User: The target is a YolD-like family protein from Bacillus sp. EB01, possibly a single domain of it, and the binder is a 94-residue minibinder.
Target sequence: MGIRDRGSLECRGFEEIEENILFAMEFAIPARIKIWDNRFFKECRGMIHRLDEINKVLYLETEEGRMIKITFSDIIEAFSEDT
Starting binder sequence: SAARAIALLDRFFDRLDARVDRLEAEGRVERAAFIRDHLARMRREGRELIENGAAEDVEEILAALLYPPPDERASPANEFYLRKQRIKRRLAAQ

This is the structural model for those sequences.
Amino acid sequence: MGIRDRGSLECRGFEEIEENILFAMEFAIPARIKIWDNRFFKECRGMIHRLDEINKVLYLETEEGRMIKITFSDIIEAFSEDT
Amino acid sequence: SAARAIALLDRFFDRLDARVDRLEAEGRVERAAFIRDHLARMRREGRELIENGAAEDVEEILAALLYPPPDERASPANEFYLRKQRIKRRLAAQ
């Protein structure tokens, strides 16, 4: 679980971000992940396939079936769909 | 056989339900209720796949997830969901 060191510079809610991601994976709940992409915020929704602790990336399959790669440090917020 | 696949399915989800029981015992009652409903839907979908001709596929997945190598596997519920979705897509394409 290496997300902690790659969170936002403010680090507020970093532990919550990690907890929400792991919770979504523990029970196979779809996730909503807000990221900073260059100069824009965007939200990605779908199923988390895996966490790559070595390369610090998260793989998420969108509702359209497309696989996207999200760098841990770009994650601003993460929620399981039950929130 | 379908009966064997259903037995493995029930064993798998009984283990997950036990984890939810611990969450409820910790005071997270509303979250536990949500997860129970979610797990019940996944279990029902697994049963439907078994009954609609995918018993061997589901059995293979469940055996691998219930009896993994000595190394701890992360997120068996997540893996089951992902693999059953592949089966669903395959069957829908036939």
What does the binding site look like, and what does the starting binder do there?

Model: The site combines a target helix running from E19 to F27, the loop at A28 to P30, strand residues M47 to L51, and acidic residues E61, E81 and D82. It is greasy around F23 and F27, and negatively charged around them. Binder helices 1 and 2 cover the phenylalanines with V20, L23 and I35, while R19 and R31 pair with the target's E26 and D82. The H38 side chain bonds to the backbone of target F27 and A28. On helix 4, N78 bonds to the backbone of target I48. All structures and verdicts here are computed, and no binding has been measured.

User: The first candidate carries I35A on helix 2 and L82I on helix 4. How does it fare?

Model: The modelled interface improves, so both substitutions enter the parent sequence. A35 still touches the target's F23 and F27 but gives up I29, and I82 keeps L82's contact with H49. Nearby, R31 gains a salt bridge with target E19 and a hydrogen bond to N20, while H38 loses its bond to the F27 backbone. A smaller residue at 35 may ease crowding, though the pair was tested together.

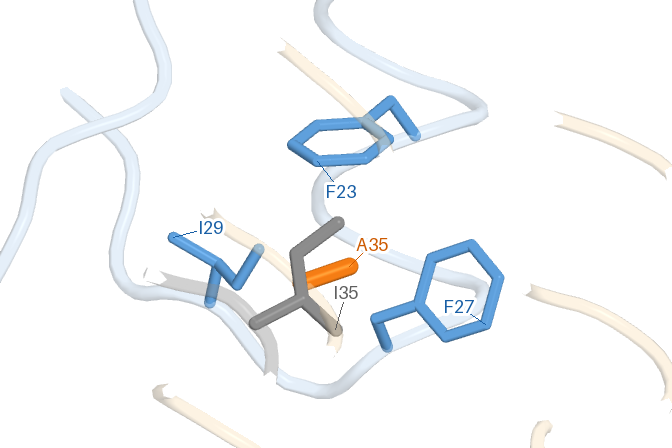
I35A near target residues F23, F27 and I29, with the old side chain gray, the new one orange and the target's residues blue. These views use one predicted model apiece and draw its polar contacts as dashes; the text counts only contacts that most of the models share.

User: Next come R28N, in a loop, and R31I, on helix 2. Both arginines now pair with the target's E19. What happens?

Model: Predicted affinity decreases sharply, and the parent sequence stays. R31 also bonds to target N20 and touches F23. The model gives no trustworthy placement for N28 or I31, so their new contacts can't be read. Removing two positive charges from an acidic patch probably hurts, but the candidate doesn't separate them.

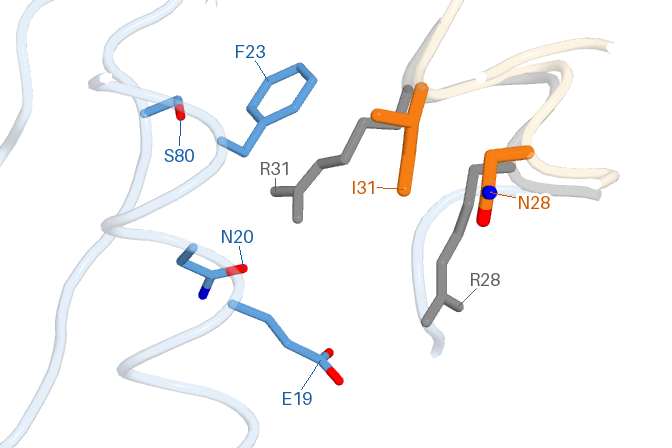
R28N and R31I near target residues E19, N20, F23 and S80.

User: What about R19I on helix 1 with E79K on helix 4?

Model: The modelled interaction gets weaker, and neither substitution is kept. R19 touches target E26 and F27 and forms a salt bridge with E26; I19 keeps only F27. E79 merely grazes target H49, and K79 has no lasting contact. An oily side chain may suit a spot beside acidic E26 poorly, but E79K could contribute.

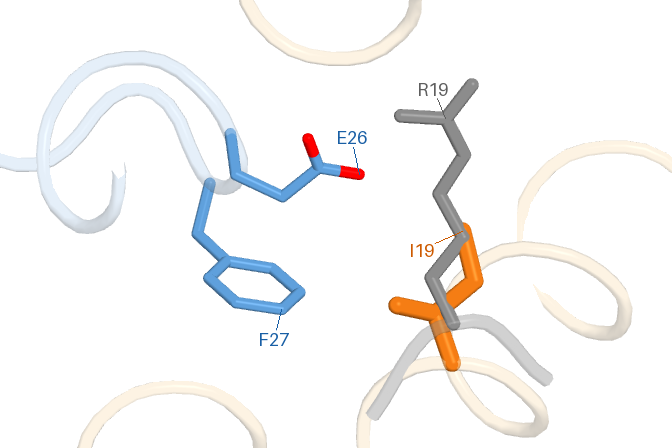
R19I near target residues E26 and F27.

User: Position 28 comes up again, with R28Y, alongside R41E on helix 2. Does that change the prediction?

Model: Hardly at all: predicted binding is about level, and the parent sequence is retained. Y28 only brushes the target's E19, so R28's salt bridge is gone, and R31 loses its own bridge to E19 too. Residue 41 has no steady contact in either form. The E19 pairings therefore seem dispensable in this setting.

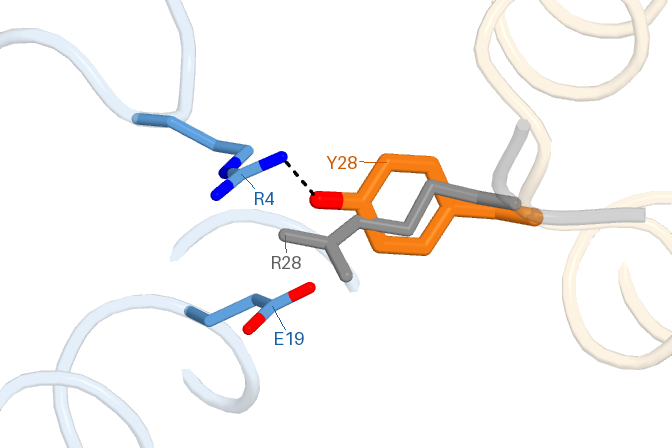
R28Y near target residues R4 and E19.

User: Now four at once: A3R and L23Y on helix 1, with Y81I and I82Q on helix 4. What is the result?

Model: Predicted binding is stronger, and all four join the parent sequence. Y23 keeps L23's contacts with target F23 and F27 and adds a hydrogen bond to E26. I81 keeps A28 but drops M47. Q82 still touches H49 and now bonds to E61. Position 3 has no steady contact either way. H38 regains its bond to the F27 backbone, and the backbones of R73 and S75 pair with those of target L51 and H49. Polar groups beside the acidic residues plausibly help, but no single substitution can claim the gain.

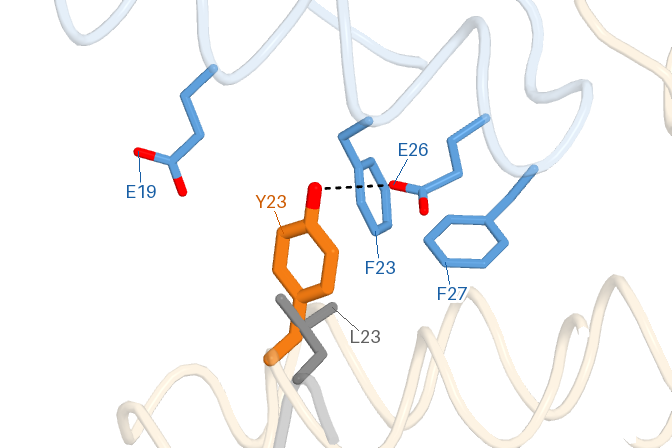
L23Y near target residues E19, F23, E26 and F27.

User: Two tyrosines follow: R73Y in the loop before helix 4, and N78Y on helix 4. Where does this candidate land?

Model: The modelled interface is essentially unchanged, so the parent sequence stands. R73's backbone bond to target L51 gives way to light brushes with M25, H49, R50 and L51. N78 touches A28, M47 and H49, and its side chain bonds to the I48 backbone; Y78 keeps M47 and H49 but trades the rest for contact and a hydrogen bond with E61. The D71 salt bridge with target R50 and the S75 backbone link to H49 also vanish. Gains and losses may simply offset.

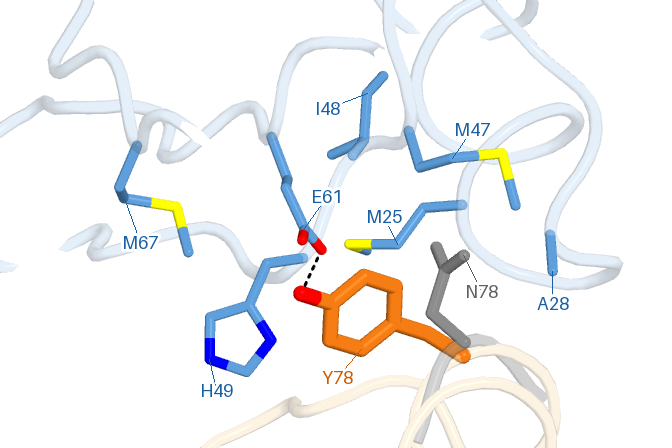
N78Y near target residues M25, A28, M47, I48, H49, E61 and M67.

User: Consider Y23L on helix 1, R73K and S75G in the loop, and Q82L on helix 4, all together. What then?

Model: The modelled interface deteriorates, and none of the four is adopted. L23 holds on to target F23 and F27 but loses the bond to E26. K73 and G75 have no steady contacts, ending R73's backbone bond to L51 and S75's links to M25 and H49, which include a side-chain bond to the M25 backbone. L82 keeps H49 without the bond to E61. Losing so much polar contact probably weakens the fit, but the shares can't be divided.

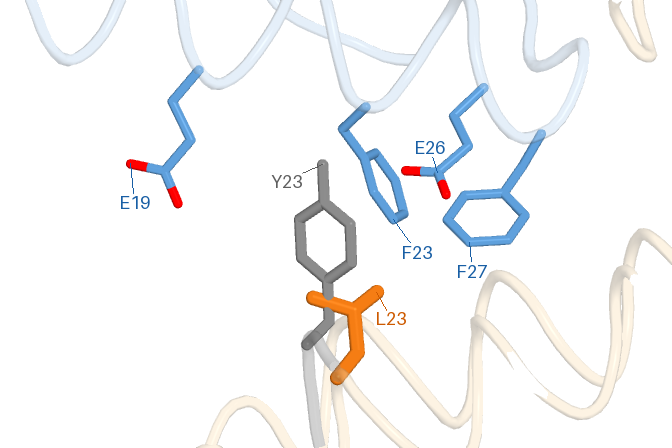
Y23L near target residues E19, F23, E26 and F27.

User: How about F34L on helix 2 with E72Y in the loop?

Model: Predicted affinity decreases, and the parent sequence remains. F34 touches the target's I29, E81 and D82; L34 keeps I29 and D82, adds S80 and loses E81. R31 loses its links to S80 and D82, although R41 gains a salt bridge with D82. Position 72 makes no steady contact in either form. Leucine is smaller than phenylalanine and lacks its ring, so it may fill this spot less well.

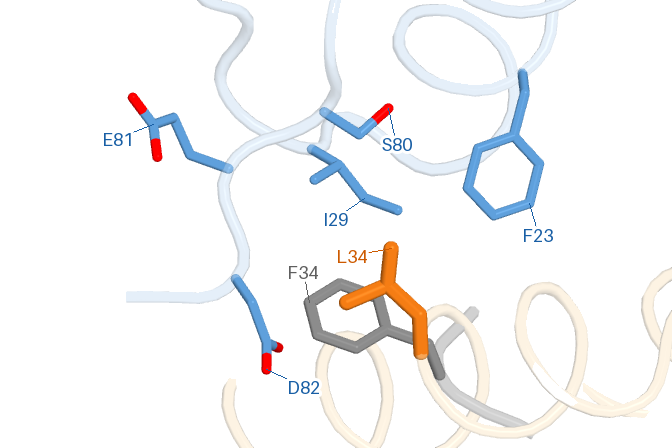
F34L near target residues F23, I29, S80, E81 and D82.

User: Another set of four: V20T on helix 1, R31F and L39S on helix 2, and D71Y in the loop. What does the model say?

Model: The modelled interaction gets much weaker, and the parent sequence is untouched. Before the change, V20 and L39 touch target F27, R31 pairs with E19 and D82 and bonds to N20 and S80, and D71 pairs with R50. None of the replacements has a reliable placement. The set removes charges that match the target and makes two oily contacts more polar, a likely but undivided cause.

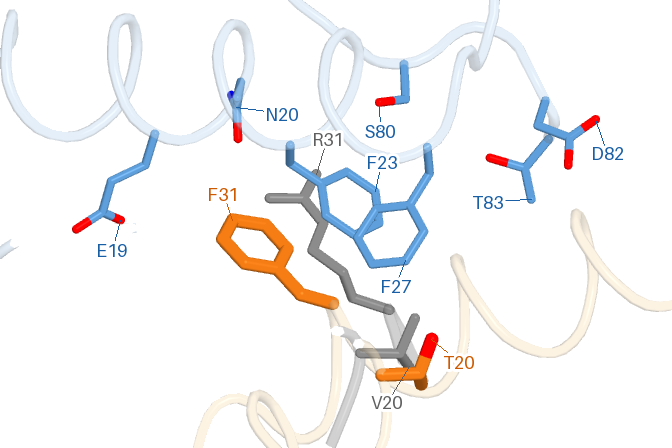
R31F and V20T near target residues E19, N20, F23, F27, S80, D82 and T83.

User: Next are neighbours on helix 2, F34Y and A35M. Does the target accept them?

Model: Predicted binding is far weaker, and neither is carried forward. F34 touches the target's I29, E81 and D82, while A35 lies against F23 and F27. The model can't place Y34 or M35 with any certainty. Both new side chains are larger, so crowding is a reasonable suspicion, though which one matters more is unknown.

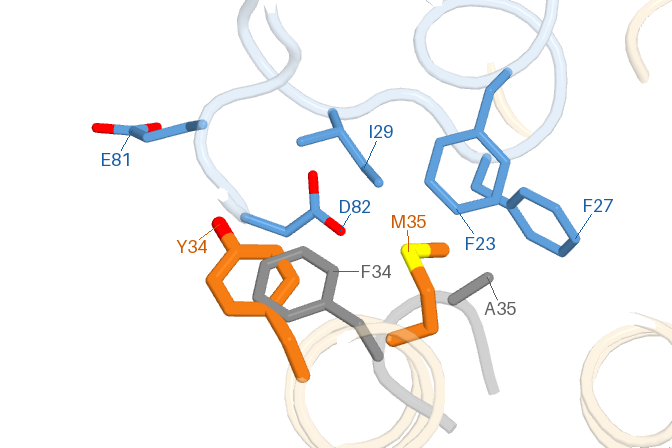
F34Y and A35M near target residues F23, F27, I29, E81 and D82.

User: On helix 1, R19G is paired with Y23L. Both parent residues contact the target's E26. What is the outcome?

Model: The modelled interface holds roughly level, and the parent sequence is kept. G19 only grazes E26 and F27, without R19's salt bridge. L23 still covers F23 and F27 but lacks Y23's hydrogen bond to E26, and A77 loses contact with F27. The polar links to E26 therefore look less essential than the greasy contacts that survive.

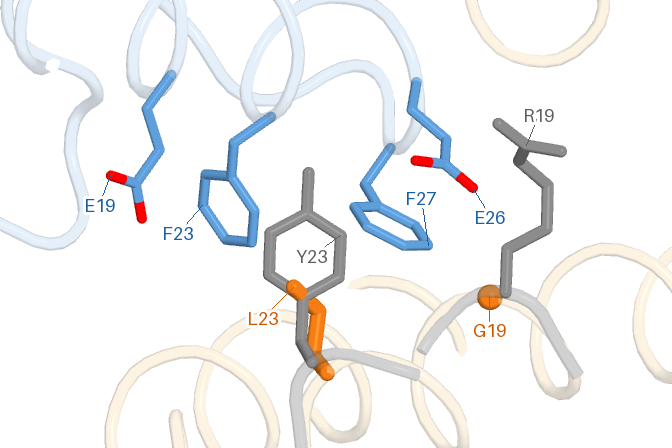
Y23L and R19G near target residues E19, F23, E26 and F27.

User: What about R19H on helix 1 with H38L on helix 2?

Model: The modelled interface deteriorates, and both are dropped. H19 still touches target E26 and F27, with a hydrogen bond to E26 replacing the salt bridge. L38 keeps H38's contact with I29 but loses the side-chain bonds to the backbone of F27 and A28. R31 also loses S80, and D71 loses R50, while Q82 gains a bond to H49. Leucine's side chain can't hydrogen bond, which may explain part of the drop.

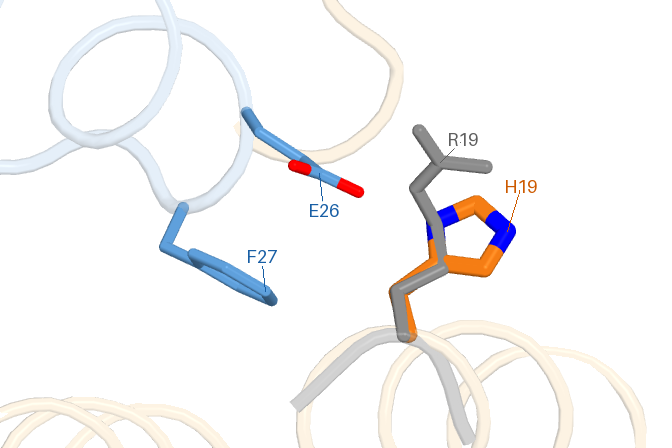
R19H near target residues E26 and F27.

User: H38L returns with F34H on helix 2, S75F in the loop and N78I on helix 4. How does this candidate do?

Model: Predicted affinity decreases severely, leaving the parent sequence as it was. H34 keeps target I29 and D82 but not E81, and L38 keeps only I29. F75 touches L22 and M25 but loses S75's bonds to M25 and H49. I78 touches M25 and A28, giving up M47, H49 and the bond to the I48 backbone. Three polar side chains become oily ones that can't replace their hydrogen bonds, a probable but shared cause.

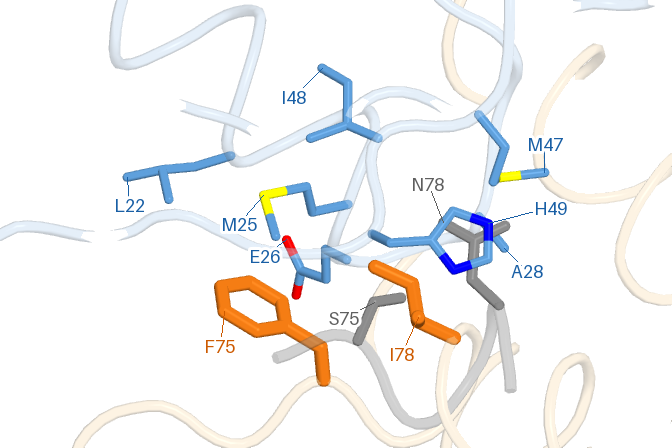
N78I and S75F near target residues L22, M25, E26, A28, M47, I48 and H49.

User: Then V20K on helix 1 with F34T on helix 2. Better or worse?

Model: Predicted binding is weaker, and neither is retained. K20 still touches the target's F27, as V20 does. T34 reaches only F23, abandoning I29, E81 and D82. R31 also loses S80 and D82, and H38 its bond to the F27 backbone. Threonine is small and has no ring, so it may leave F34's place poorly filled, though V20K may add to the harm.

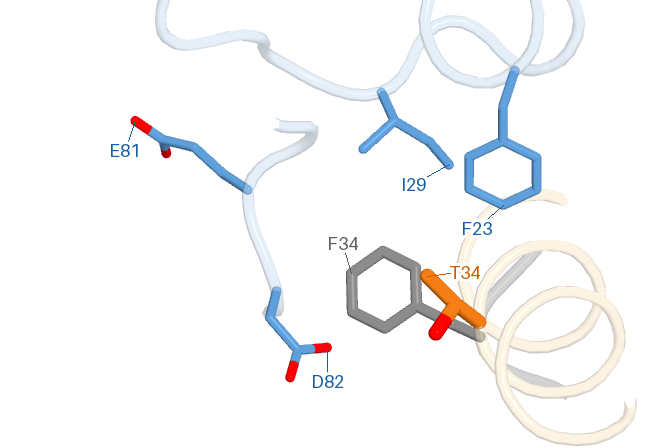
F34T near target residues F23, I29, E81 and D82.

User: What do R73A, in the loop, and A77V, on helix 4, do together?

Model: The modelled interaction gets weaker, and the parent sequence continues. A73 just brushes target M25, H49 and R50, without the backbone bond to L51. V77 has the same contacts as A77, with F27 and A28. D71 loses R50, S75 its backbone link to H49, and N78 its contact with A28. Similar losses accompany the level result for R73Y with N78Y, so the contacts don't fully explain this one.

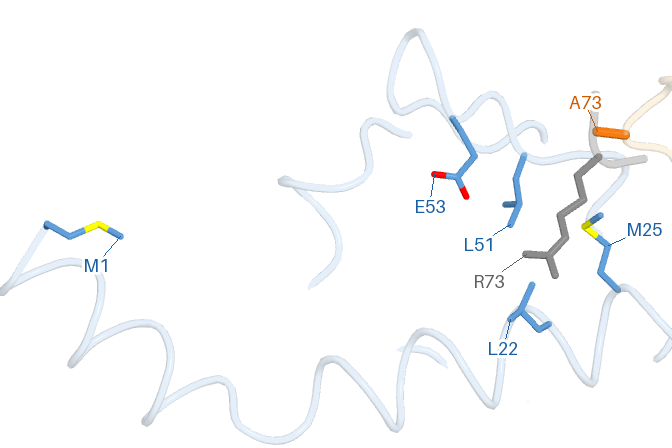
R73A near target residues M1, L22, M25, L51 and E53.

User: And E72V in the loop with I81N on helix 4?

Model: Predicted affinity barely moves, so the parent sequence stays. Position 72 again has no steady contact. N81 gives up I81's contact with target A28 and merely skims M47, while H38 picks up A28. That new contact may compensate.

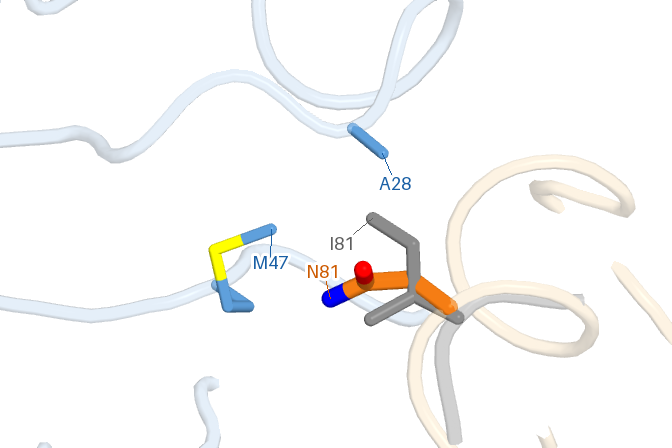
I81N near target residues A28 and M47.

User: Next, L16I on helix 1 with E72A in the loop?

Model: There is no real change in the modelled interface, and neither substitution is carried on. L16 only skirts target E26 and F27, whereas I16 makes firmer contact with F27. H38 gains A28, and N78 bonds to the M25 backbone. Against that, D71 loses R50, and the backbone links from R73 to L51 and S75 to H49 disappear. The changes may cancel out.

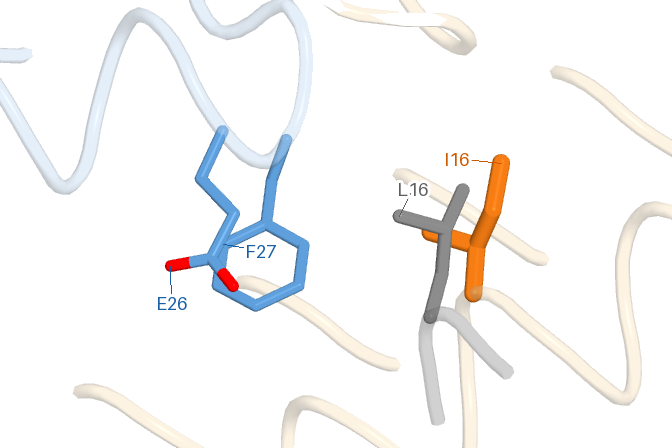
L16I near target residues E26 and F27.

User: R73Y comes back, this time with N78S on helix 4. What does the pair do?

Model: The modelled interface improves, and both enter the parent sequence. Y73 touches target M1 and E53 while keeping the backbone bond to L51. S78 gives up A28 but retains M47, H49 and the side-chain bond to the I48 backbone. I81 also reaches M47, and Q82 touches E61. R73Y with N78Y was level in the same parent sequence, so serine is predicted to suit position 78 better than tyrosine here, perhaps because it is small yet polar.

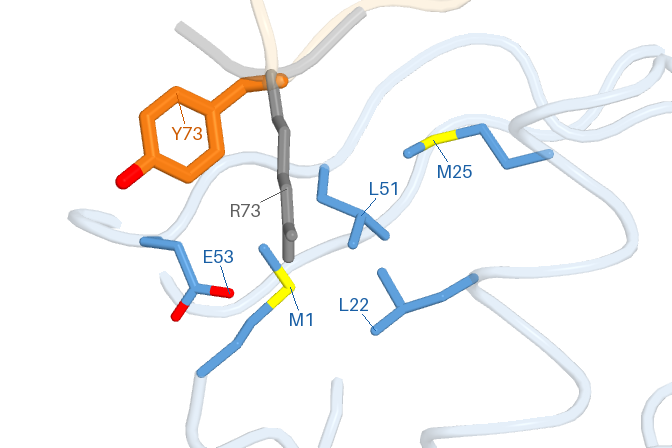
R73Y near target residues M1, L22, M25, L51 and E53.

User: What if two loop residues become glutamate, R28E and D71E?

Model: Predicted binding is far weaker, and the parent sequence is unchanged. E28 loses the salt bridge with target E19, and E71 loses the one with R50. R31 drops S80 and D82, and F34 drops E81, while M42 gains A28. Placing a negative charge near E19 probably causes repulsion. D71E preserves the charge, so its contact loss is harder to explain.

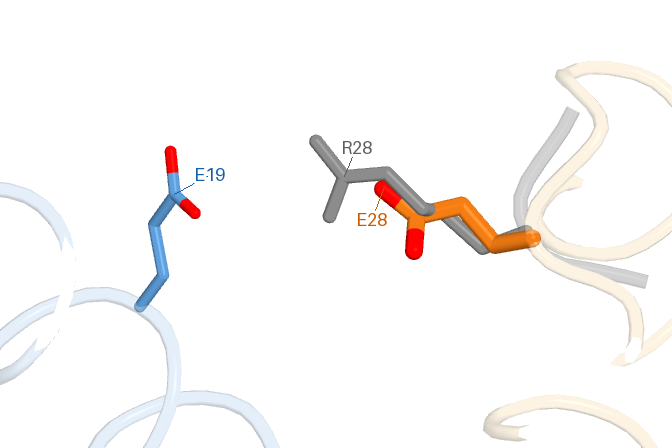
R28E near target residue E19.

User: Which sequence stands as the best prediction, and how does it differ from the start?

Model: It is the parent sequence with R73Y and N78S in place. Relative to the start it carries A3R, L23Y, I35A, R73Y, N78S, Y81I and L82Q, and its predicted binding is far stronger.
Best predicted sequence: SARRAIALLDRFFDRLDARVDRYEAEGRVERAAFARDHLARMRREGRELIENGAAEDVEEILAALLYPPPDEYASPASEFIQRKQRIKRRLAAQ

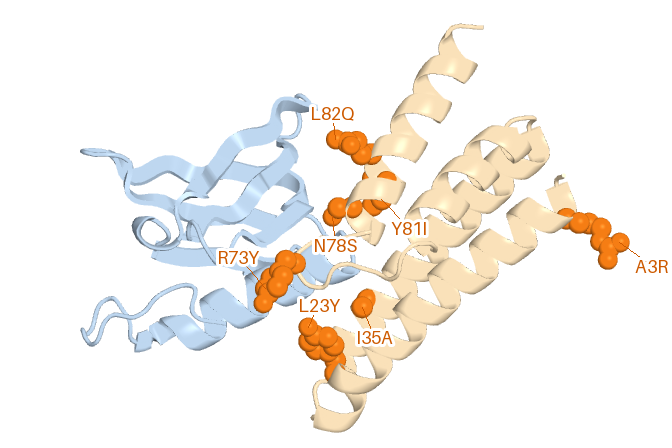
The whole final complex, with the target pale blue, the binder pale orange and the side chains that differ from the start shown as orange spheres.

User: So what does this target want from a binder?

Model: The predictions favor greasy cover over the target's F23 and F27, framed by polar and positively charged groups. At 23, both leucine and tyrosine cover the phenylalanines; tyrosine adds a bond to E26 but doesn't look essential. Position 35 favors small alanine: it entered with an improvement, while methionine appeared in a much weaker candidate. Position 34 favors phenylalanine, since leucine, tyrosine, histidine and threonine all came with losses, though always in company.

R31 looks valuable for its links to E19, N20, S80 and D82; both oily replacements came in sharply weaker sets. At 28, tyrosine was tolerated beside R41E, but a negative charge facing E19 is best avoided. H38 seems worth keeping for its bonds to the target's backbone, as both candidates with leucine there did worse.

Against the strands, small, polar residues look best at 75 and 78. Serine at 78 is the clearest case, outdoing tyrosine when each was paired with Y73. Tyrosine at 73 is favored alongside S78, but not proven alone. Positions 16, 72 and 81 appear more forgiving. Most substitutions were tested in groups, so these are leanings to test, not rules.